# Editing a minibinder against a SleB cell wall hydrolase domain

The target is a cell wall hydrolase SleB domain-containing protein from Bacillales: MAIGDPLTSKSQLYGRDSVDLLARTLYGETRGDSTSRVAVAYVIMNRKNNSTYYEFKNTNTVEAVVLDPGKFSCFNDGDPNLDDVLRPDTSGPQWKNCVNVAANLSSFSNPIADKCFYNTNTRFAQRSYTQNGKLYYNFPGGNTVVVSSKISIGEHMFFNYVM

The starting design is a minibinder of 81 residues: DELRRQLRDFLFRLVRRLGLNEEDAAEKFREFYIVQWMLRNGLWDDDQSHGRMDFDGVISEEQERELRELFQELLEEYRRQ

The two are predicted to dock like this:
């Protein structure tokens, strides 16, 4: 199986090489910003190596992280990026950059430390508010947390929250 | 039905490939079902794809019971293989 091989269904993603799965995830989740792409790649690695958040207790491989149900919308049925992540344009510069980041991630500095969560800067602003000197973030479903750390990179905000 | 087949395949991968114990497998199985249910019903919020997922109260208590029953049925099917 080669990196970027065209696939006809999501079930064919299981068992694929970690570099291939990471590249497809970056391809579907980021466009045009290699710095944001590196940061998203490190989110995936932070979730894989996580010892803090219960949600990532059983995500000990790249496959387990990226194919965890609903965690990366590019793998959801009906998502506009699903076809692209199953059948990437392997001659294109965006795909080639995704593969380069995925295959050589250790050659890129980690710009986000241990952060496990992110959204666009716009969505982060829409979901956050300051009250009593604390920054709160509202996950969907009314799940509000206190932001413990954050950093904006490209068009994304990366953050952690108090357990 | 296609959803049942997807759930069966997902459960079998959880126990075979990931080696999850029954409790952890049941939790991931439930999460998978709820994600599919929300997508099919137009209730999915794309912001969940970037972070924490909390599914308390998303489906009814009756749906929770039916899901637990289906999990046990499929797990027994797996163990007979």

The site spans several loops and the helices and strands beside them. The binder's first helix lies by the target's Tyr14, Glu63 and Pro69, and its second runs along the target loop from Asp68 to Asn76. Its third helix and the flanking loops reach the target's Arg123, Arg127, Phe139 and Pro140.

All structures here, and all gains, losses and ties, are computed rather than measured. Each trial is compared with the working design, the best one up to that point.

## Trial 1: Gln48Leu and Ser49Val

Problem: What happens when two polar residues in the binder's third helix become hydrophobic?

Solution: Gln48Leu with Ser49Val is predicted to be about neutral, and neither is kept. Leucine rests on the target's Pro140 as glutamine does. Valine keeps serine's contacts with the target's Phe72 and Ser73 and adds Lys71, with no net benefit for the pair.

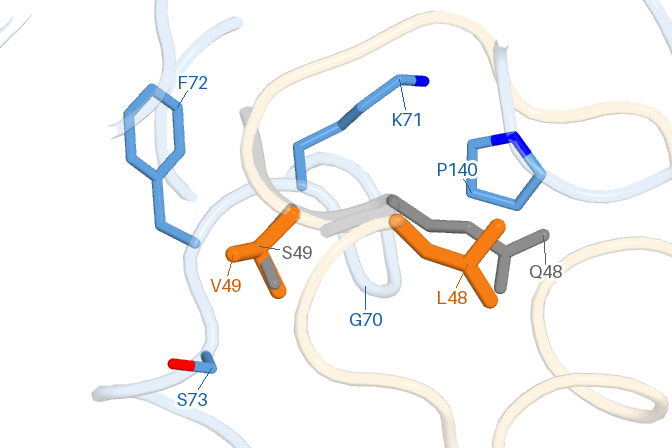
Gln48Leu and Ser49Val near the target's Lys71, Phe72, Ser73 and Pro140, with old side chains gray, new ones orange and target residues blue. Here and below, any dashes link polar atoms that lie close in one sampled model; a bond that most other predictions lack is treated as absent in the text.

## Trial 2: Phe10Arg and Asp47Tyr

Problem: How does the binder fare with arginine in its first helix and tyrosine in its third?

Solution: Together, Phe10Arg and Asp47Tyr are predicted to weaken binding greatly, and both are dropped. Originally, Phe10 lies against the target's Pro69, and Asp47 forms salt bridges with its Arg123 and Arg127. The variant cannot be placed reliably on the target, and either edit, or both, could be responsible.

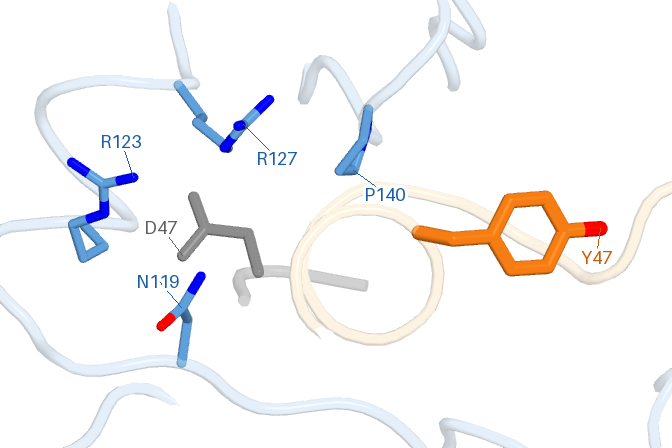
Asp47Tyr by the target's Asn119, Arg123, Arg127 and Pro140, with the variant laid onto the earlier design's pose.

## Trial 3: Asp47Leu

Problem: What does leucine do at position 47 of the third helix?

Solution: Asp47Leu is predicted to be deleterious and is not kept. Leucine has roughly aspartate's shape but no charge. The salt bridges to the target's arginines vanish, and the side chain only grazes its Gly70 and Asn76. The binder's Gln48 also leaves the target's Pro140, suggesting that the charge pairing holds this helix in place.

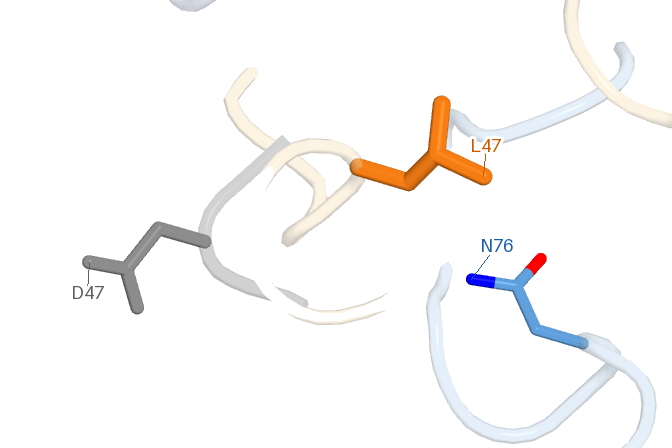
Asp47Leu near the target's Asn76, with the old binder laid onto the new pose.

## Trial 4: Trp44Glu

Problem: What follows from placing glutamate in the loop before the binder's third helix?

Solution: With Trp44Glu, predicted binding is sharply reduced, so tryptophan stays. Its ring lies on the target's Gly70, where the absence of a side chain lets a flat group approach the backbone. Glutamate probably cannot cover that surface, though the variant's placement is too uncertain to interpret.

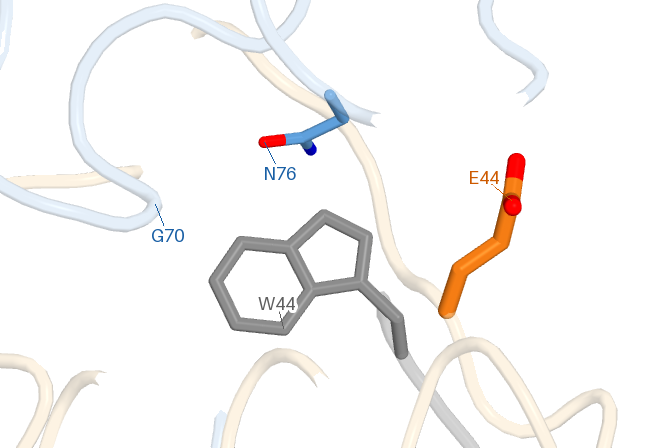
Trp44Glu beside the target's Gly70 and Asn76.

## Trial 5: Gln48Tyr and Arg52Tyr

Problem: What is the effect of two tyrosines, one in the third helix and one in the loop after it?

Solution: Gln48Tyr with Arg52Tyr is predicted to boost binding, and both enter the working design. Tyr48 takes over glutamine's contact with the target's Pro140. Where Arg52 meets the target's Glu55, Phe139 and Tyr161, Tyr52 meets Phe139 and Asn143. Aromatic rings often sit well against proline and phenylalanine, which may explain the gain, but the credit belongs to the pair.

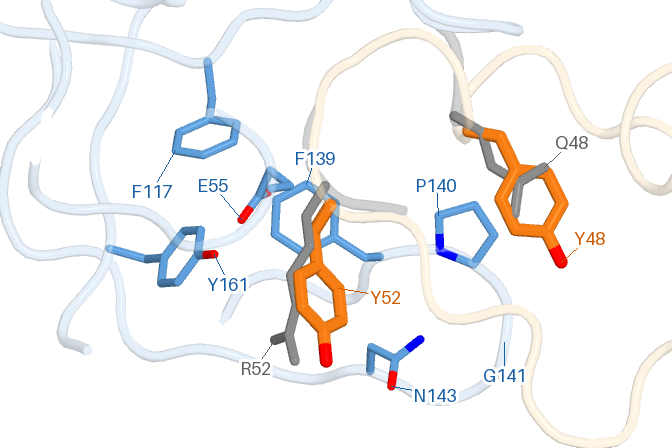
Gln48Tyr and Arg52Tyr among the target's Glu55, Phe139, Pro140, Asn143 and Tyr161.

## Trial 6: Arg13Lys

Problem: Does it matter which basic residue occupies position 13 of the first helix?

Solution: Arg13Lys is predicted to strengthen binding greatly and is carried forward. Like arginine, lysine lies against the target's Tyr14, and it adds a hydrogen bond to the target's Ser11. The binder's Asp9 also bonds to Ser11, and its Phe10 reaches Tyr14, while a few contacts elsewhere lapse. The slimmer side chain may let the helix settle better, although these shifts hardly explain so large a gain.

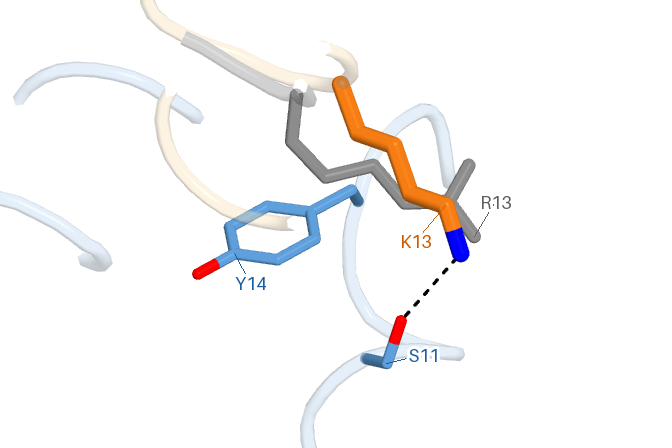
Arg13Lys next to the target's Ser11 and Tyr14.

## Trial 7: Phe10Ala

Problem: How does the first helix respond to alanine at position 10?

Solution: Predicted binding is much reduced by Phe10Ala, which is discarded. Phenylalanine spans the target's Tyr14 and Pro69, whereas alanine makes no lasting contact. The binder's hydrogen bonds to the target's Ser11 also disappear. The ring seems to fill a hydrophobic space that a methyl group cannot.

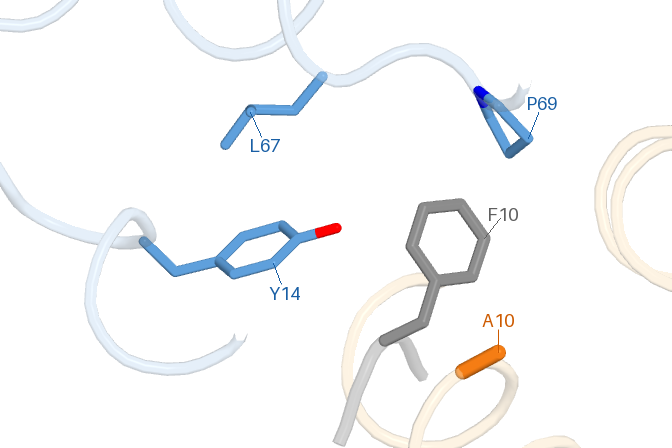
Phe10Ala near the target's Tyr14, Leu67 and Pro69.

## Trial 8: Glu31Tyr

Problem: What happens when tyrosine replaces an acid in the binder's second helix?

Solution: Glu31Tyr is predicted to be strongly deleterious, so glutamate remains. Locally the swap looks attractive: glutamate sits near a like charge, the target's Asp68, while tyrosine touches the target's Pro69 and hydrogen-bonds to its Lys71. However, the binder's first helix loses its bonds to the target's Ser11 and the contact between Phe10 and Tyr14. The bulky ring may shift the binder, but the cause is uncertain.

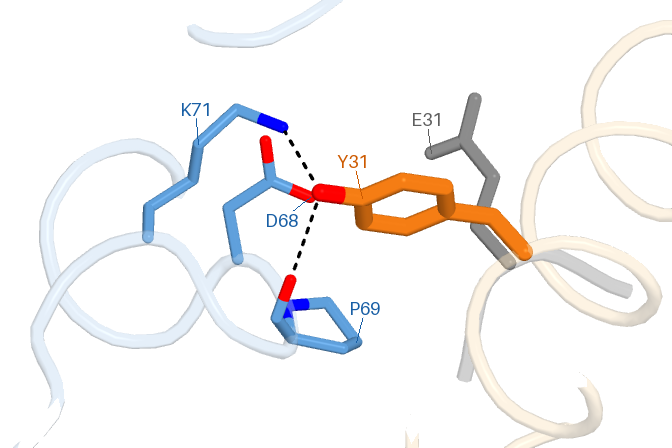
Glu31Tyr by the target's Asp68, Pro69 and Lys71.

## Trial 9: Tyr48Phe

Problem: What changes when the ring at binder position 48 has no hydroxyl?

Solution: Tyr48Phe is predicted to diminish binding, and tyrosine is retained. Both rings rest on the target's Pro140, and the hydroxyl has no evident bonding partner. The distant bonds to the target's Ser11 are lost, but the local contacts do not explain the preference.

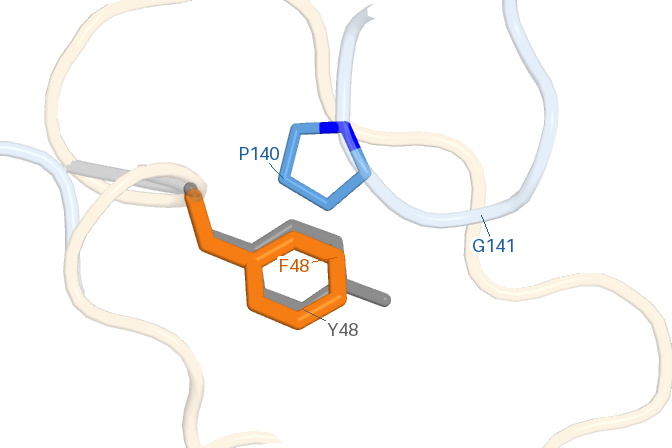
Tyr48Phe beside the target's Pro140 and Gly141.

## Trial 10: Arg17His

Problem: How does histidine compare with arginine at position 17 of the first helix?

Solution: Predicted binding is improved by Arg17His, which joins the working design. Arginine forms a salt bridge with the target's Glu63. Histidine hydrogen-bonds to that acid and lies against both it and the target's Tyr14, so its compact, polar ring may suit the two neighbors at once. The binder's Glu27 gains a bond to the target's Tyr54. The bonds to the target's Ser11 disappear here too, so they seem dispensable.

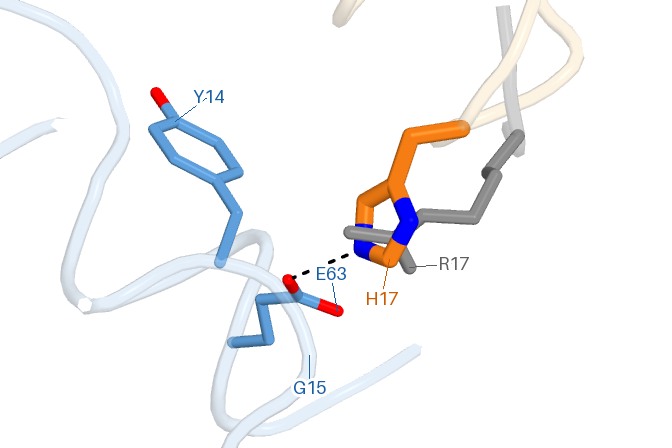
Arg17His among the target's Tyr14, Gly15 and Glu63.

## Trial 11: Gln36Glu

Problem: What is the result of turning an amide in the second helix into an acid?

Solution: Gln36Glu is predicted to weaken binding severely and is set aside. Glutamine hydrogen-bonds to the target's Asp77, whereas glutamate brings a like charge next to it. The binder's Gln6 loses its own bond to Asp77 as well. A new salt bridge with the target's Lys10 apparently cannot compensate.

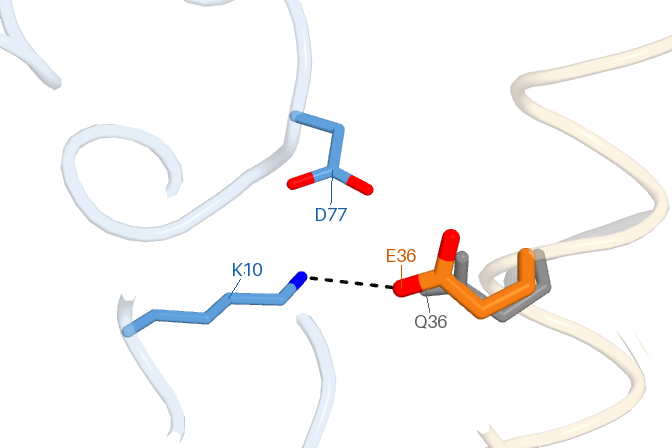
Gln36Glu near the target's Lys10 and Asp77.

## Trial 12: Tyr52Asp

Problem: How does aspartate perform in the loop after the binder's third helix?

Solution: Tyr52Asp is predicted to be deleterious, so tyrosine stays. In the working design, Tyr52 contacts the target's Phe139, Asn143 and Tyr161 and makes a backbone hydrogen bond with its Glu55. Aspartate still touches Phe139 and bonds to Tyr161, but gives up Asn143 and puts negative charge near Glu55. Less packing and more repulsion probably both contribute.

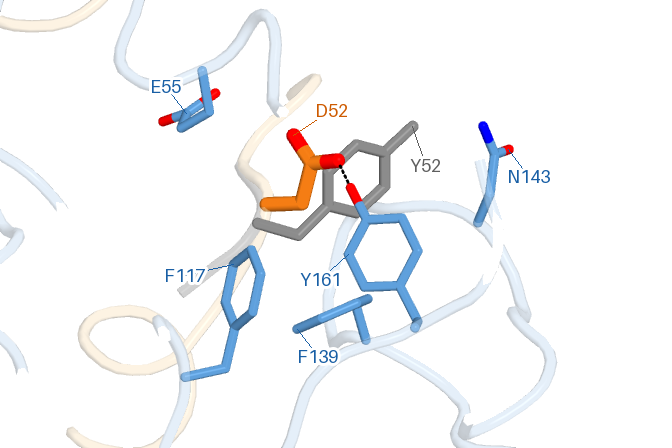
Tyr52Asp among the target's Glu55, Phe139, Asn143 and Tyr161.

## Trial 13: Trp44Ser

Problem: What does a small, uncharged residue do at the binder's loop position 44?

Solution: Trp44Ser is predicted to diminish binding substantially and is not adopted. Serine has no stable contact to replace tryptophan's with the target's Gly70. The binder's Met53 also leaves the target's Gly70 and Lys71, and its Ser49 stops touching Ser73. Taken with the glutamate result, this suggests that the large ring supports the surrounding interface.

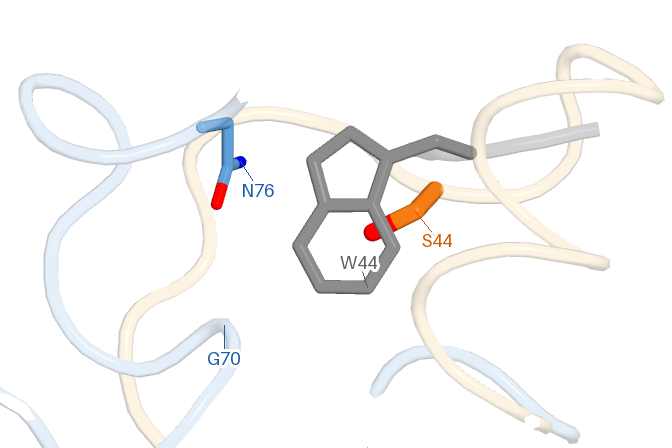
Trp44Ser beside the target's Gly70 and Asn76.

## Trial 14: Asp47Val

Problem: How does valine fare at position 47 of the third helix?

Solution: Predicted binding is greatly reduced with Asp47Val, and aspartate is kept. Here Asp47 pairs with the target's Arg123 and Arg127, hydrogen-bonds to its Asn119 and touches its Pro140. Valine manages only a backbone hydrogen bond with the target's Ser73. As with leucine, the likely cost is losing the acid that matches this basic patch.

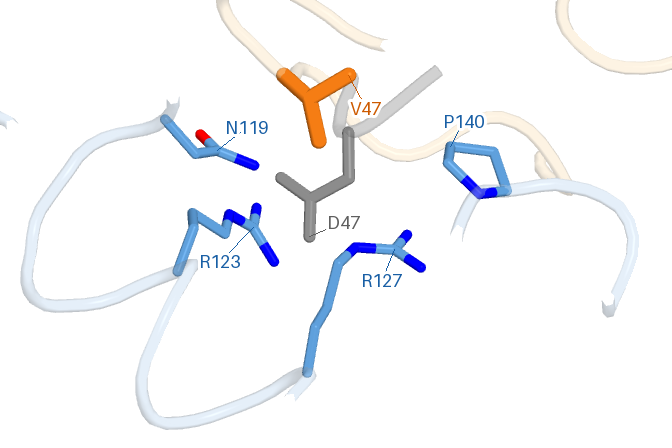
Asp47Val near the target's Asn119, Arg123, Arg127 and Pro140.

## Trial 15: Phe32Met

Problem: What comes of exchanging one hydrophobic residue for another in the second helix?

Solution: Phe32Met is predicted to weaken binding and goes no further. Both side chains touch the target's Pro69, so the contacts alone give no explanation. A flat, rigid ring may cover proline better than a flexible chain does.

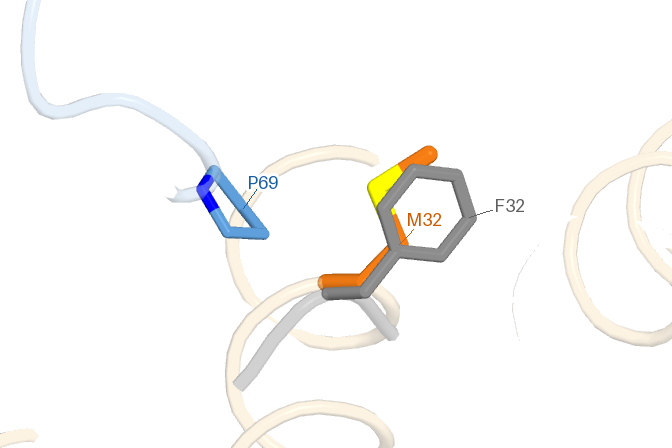
Phe32Met against the target's Pro69.

## Trial 16: Phe10Asp

Problem: What happens with an acid at position 10 of the binder's first helix?

Solution: Phe10Asp is predicted to be highly deleterious, so phenylalanine remains. Aspartate loses the ring's contact with the target's Pro69 and merely brushes its Tyr14. This agrees with the alanine result: the spot appears to need a large nonpolar surface.

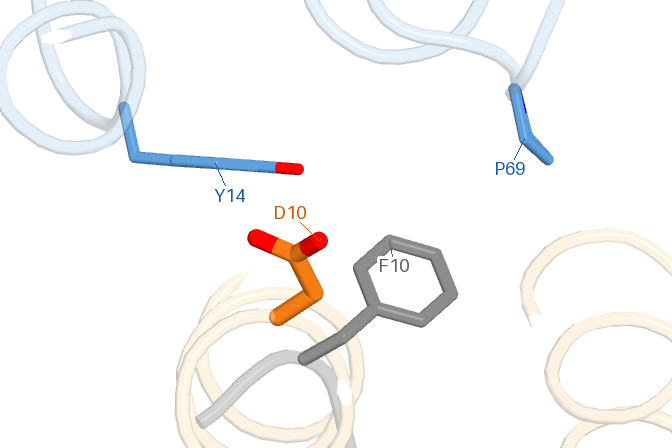
Phe10Asp near the target's Tyr14 and Pro69.

## Trial 17: Lys28His

Problem: How does histidine compare with lysine at position 28 of the second helix?

Solution: Lys28His is predicted to diminish binding greatly and is not kept. Lysine forms a salt bridge with the target's Asp68, despite the like charge of the target's Lys71 nearby. Histidine, shorter and mostly uncharged, only skims the target's Asn58, Asp68 and Pro69. The binder's His17 also loses its hold on the target's Glu63, so the salt bridge may help position both helices.

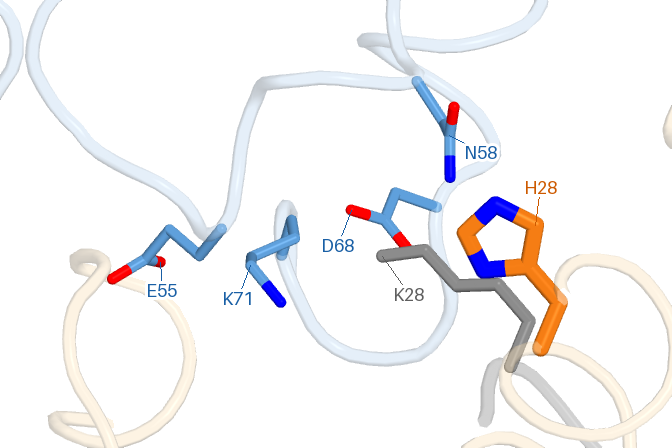
Lys28His among the target's Glu55, Asn58, Asp68 and Lys71.

## The final design

The best design carries Arg13Lys, Arg17His, Gln48Tyr and Arg52Tyr. Its predicted binding is much improved over the start, and its interface is modelled with confidence.

Its sequence is: DELRRQLRDFLFKLVRHLGLNEEDAAEKFREFYIVQWMLRNGLWDDDYSHGYMDFDGVISEEQERELRELFQELLEEYRRQ

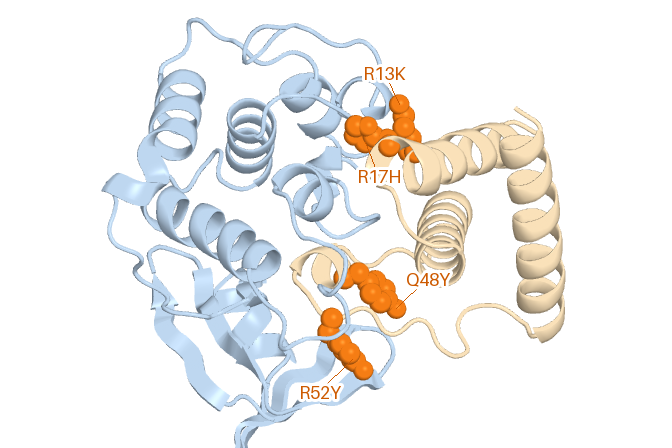
The whole final complex, with the target pale blue, the binder pale orange and the side chains that differ from the start as orange spheres.

## What this target wants from a binder

The predictions favor aromatic rings on the target's Pro69 and Gly70, supplied by the binder's Phe10, Phe32 and Trp44. They also favor tyrosines at binder positions 48 and 52, against the target's Pro140 and Phe139, where phenylalanine and aspartate respectively do less well.

Among polar contacts, they favor an acid at binder position 47 for the target's Arg123 and Arg127, lysine at 28 for its Asp68, and a neutral amide at 36 for its Asp77. Beside the target's Tyr14, lysine at binder position 13 and histidine at 17 are each preferred to arginine.

The predictions argue against trading the rings for small or charged residues, making binder position 47 hydrophobic, and putting acids at 36 or 52, next to the target's Asp77 and Glu55. They also disfavor tyrosine at binder position 31, even though it removes a like-charge pairing and adds contacts.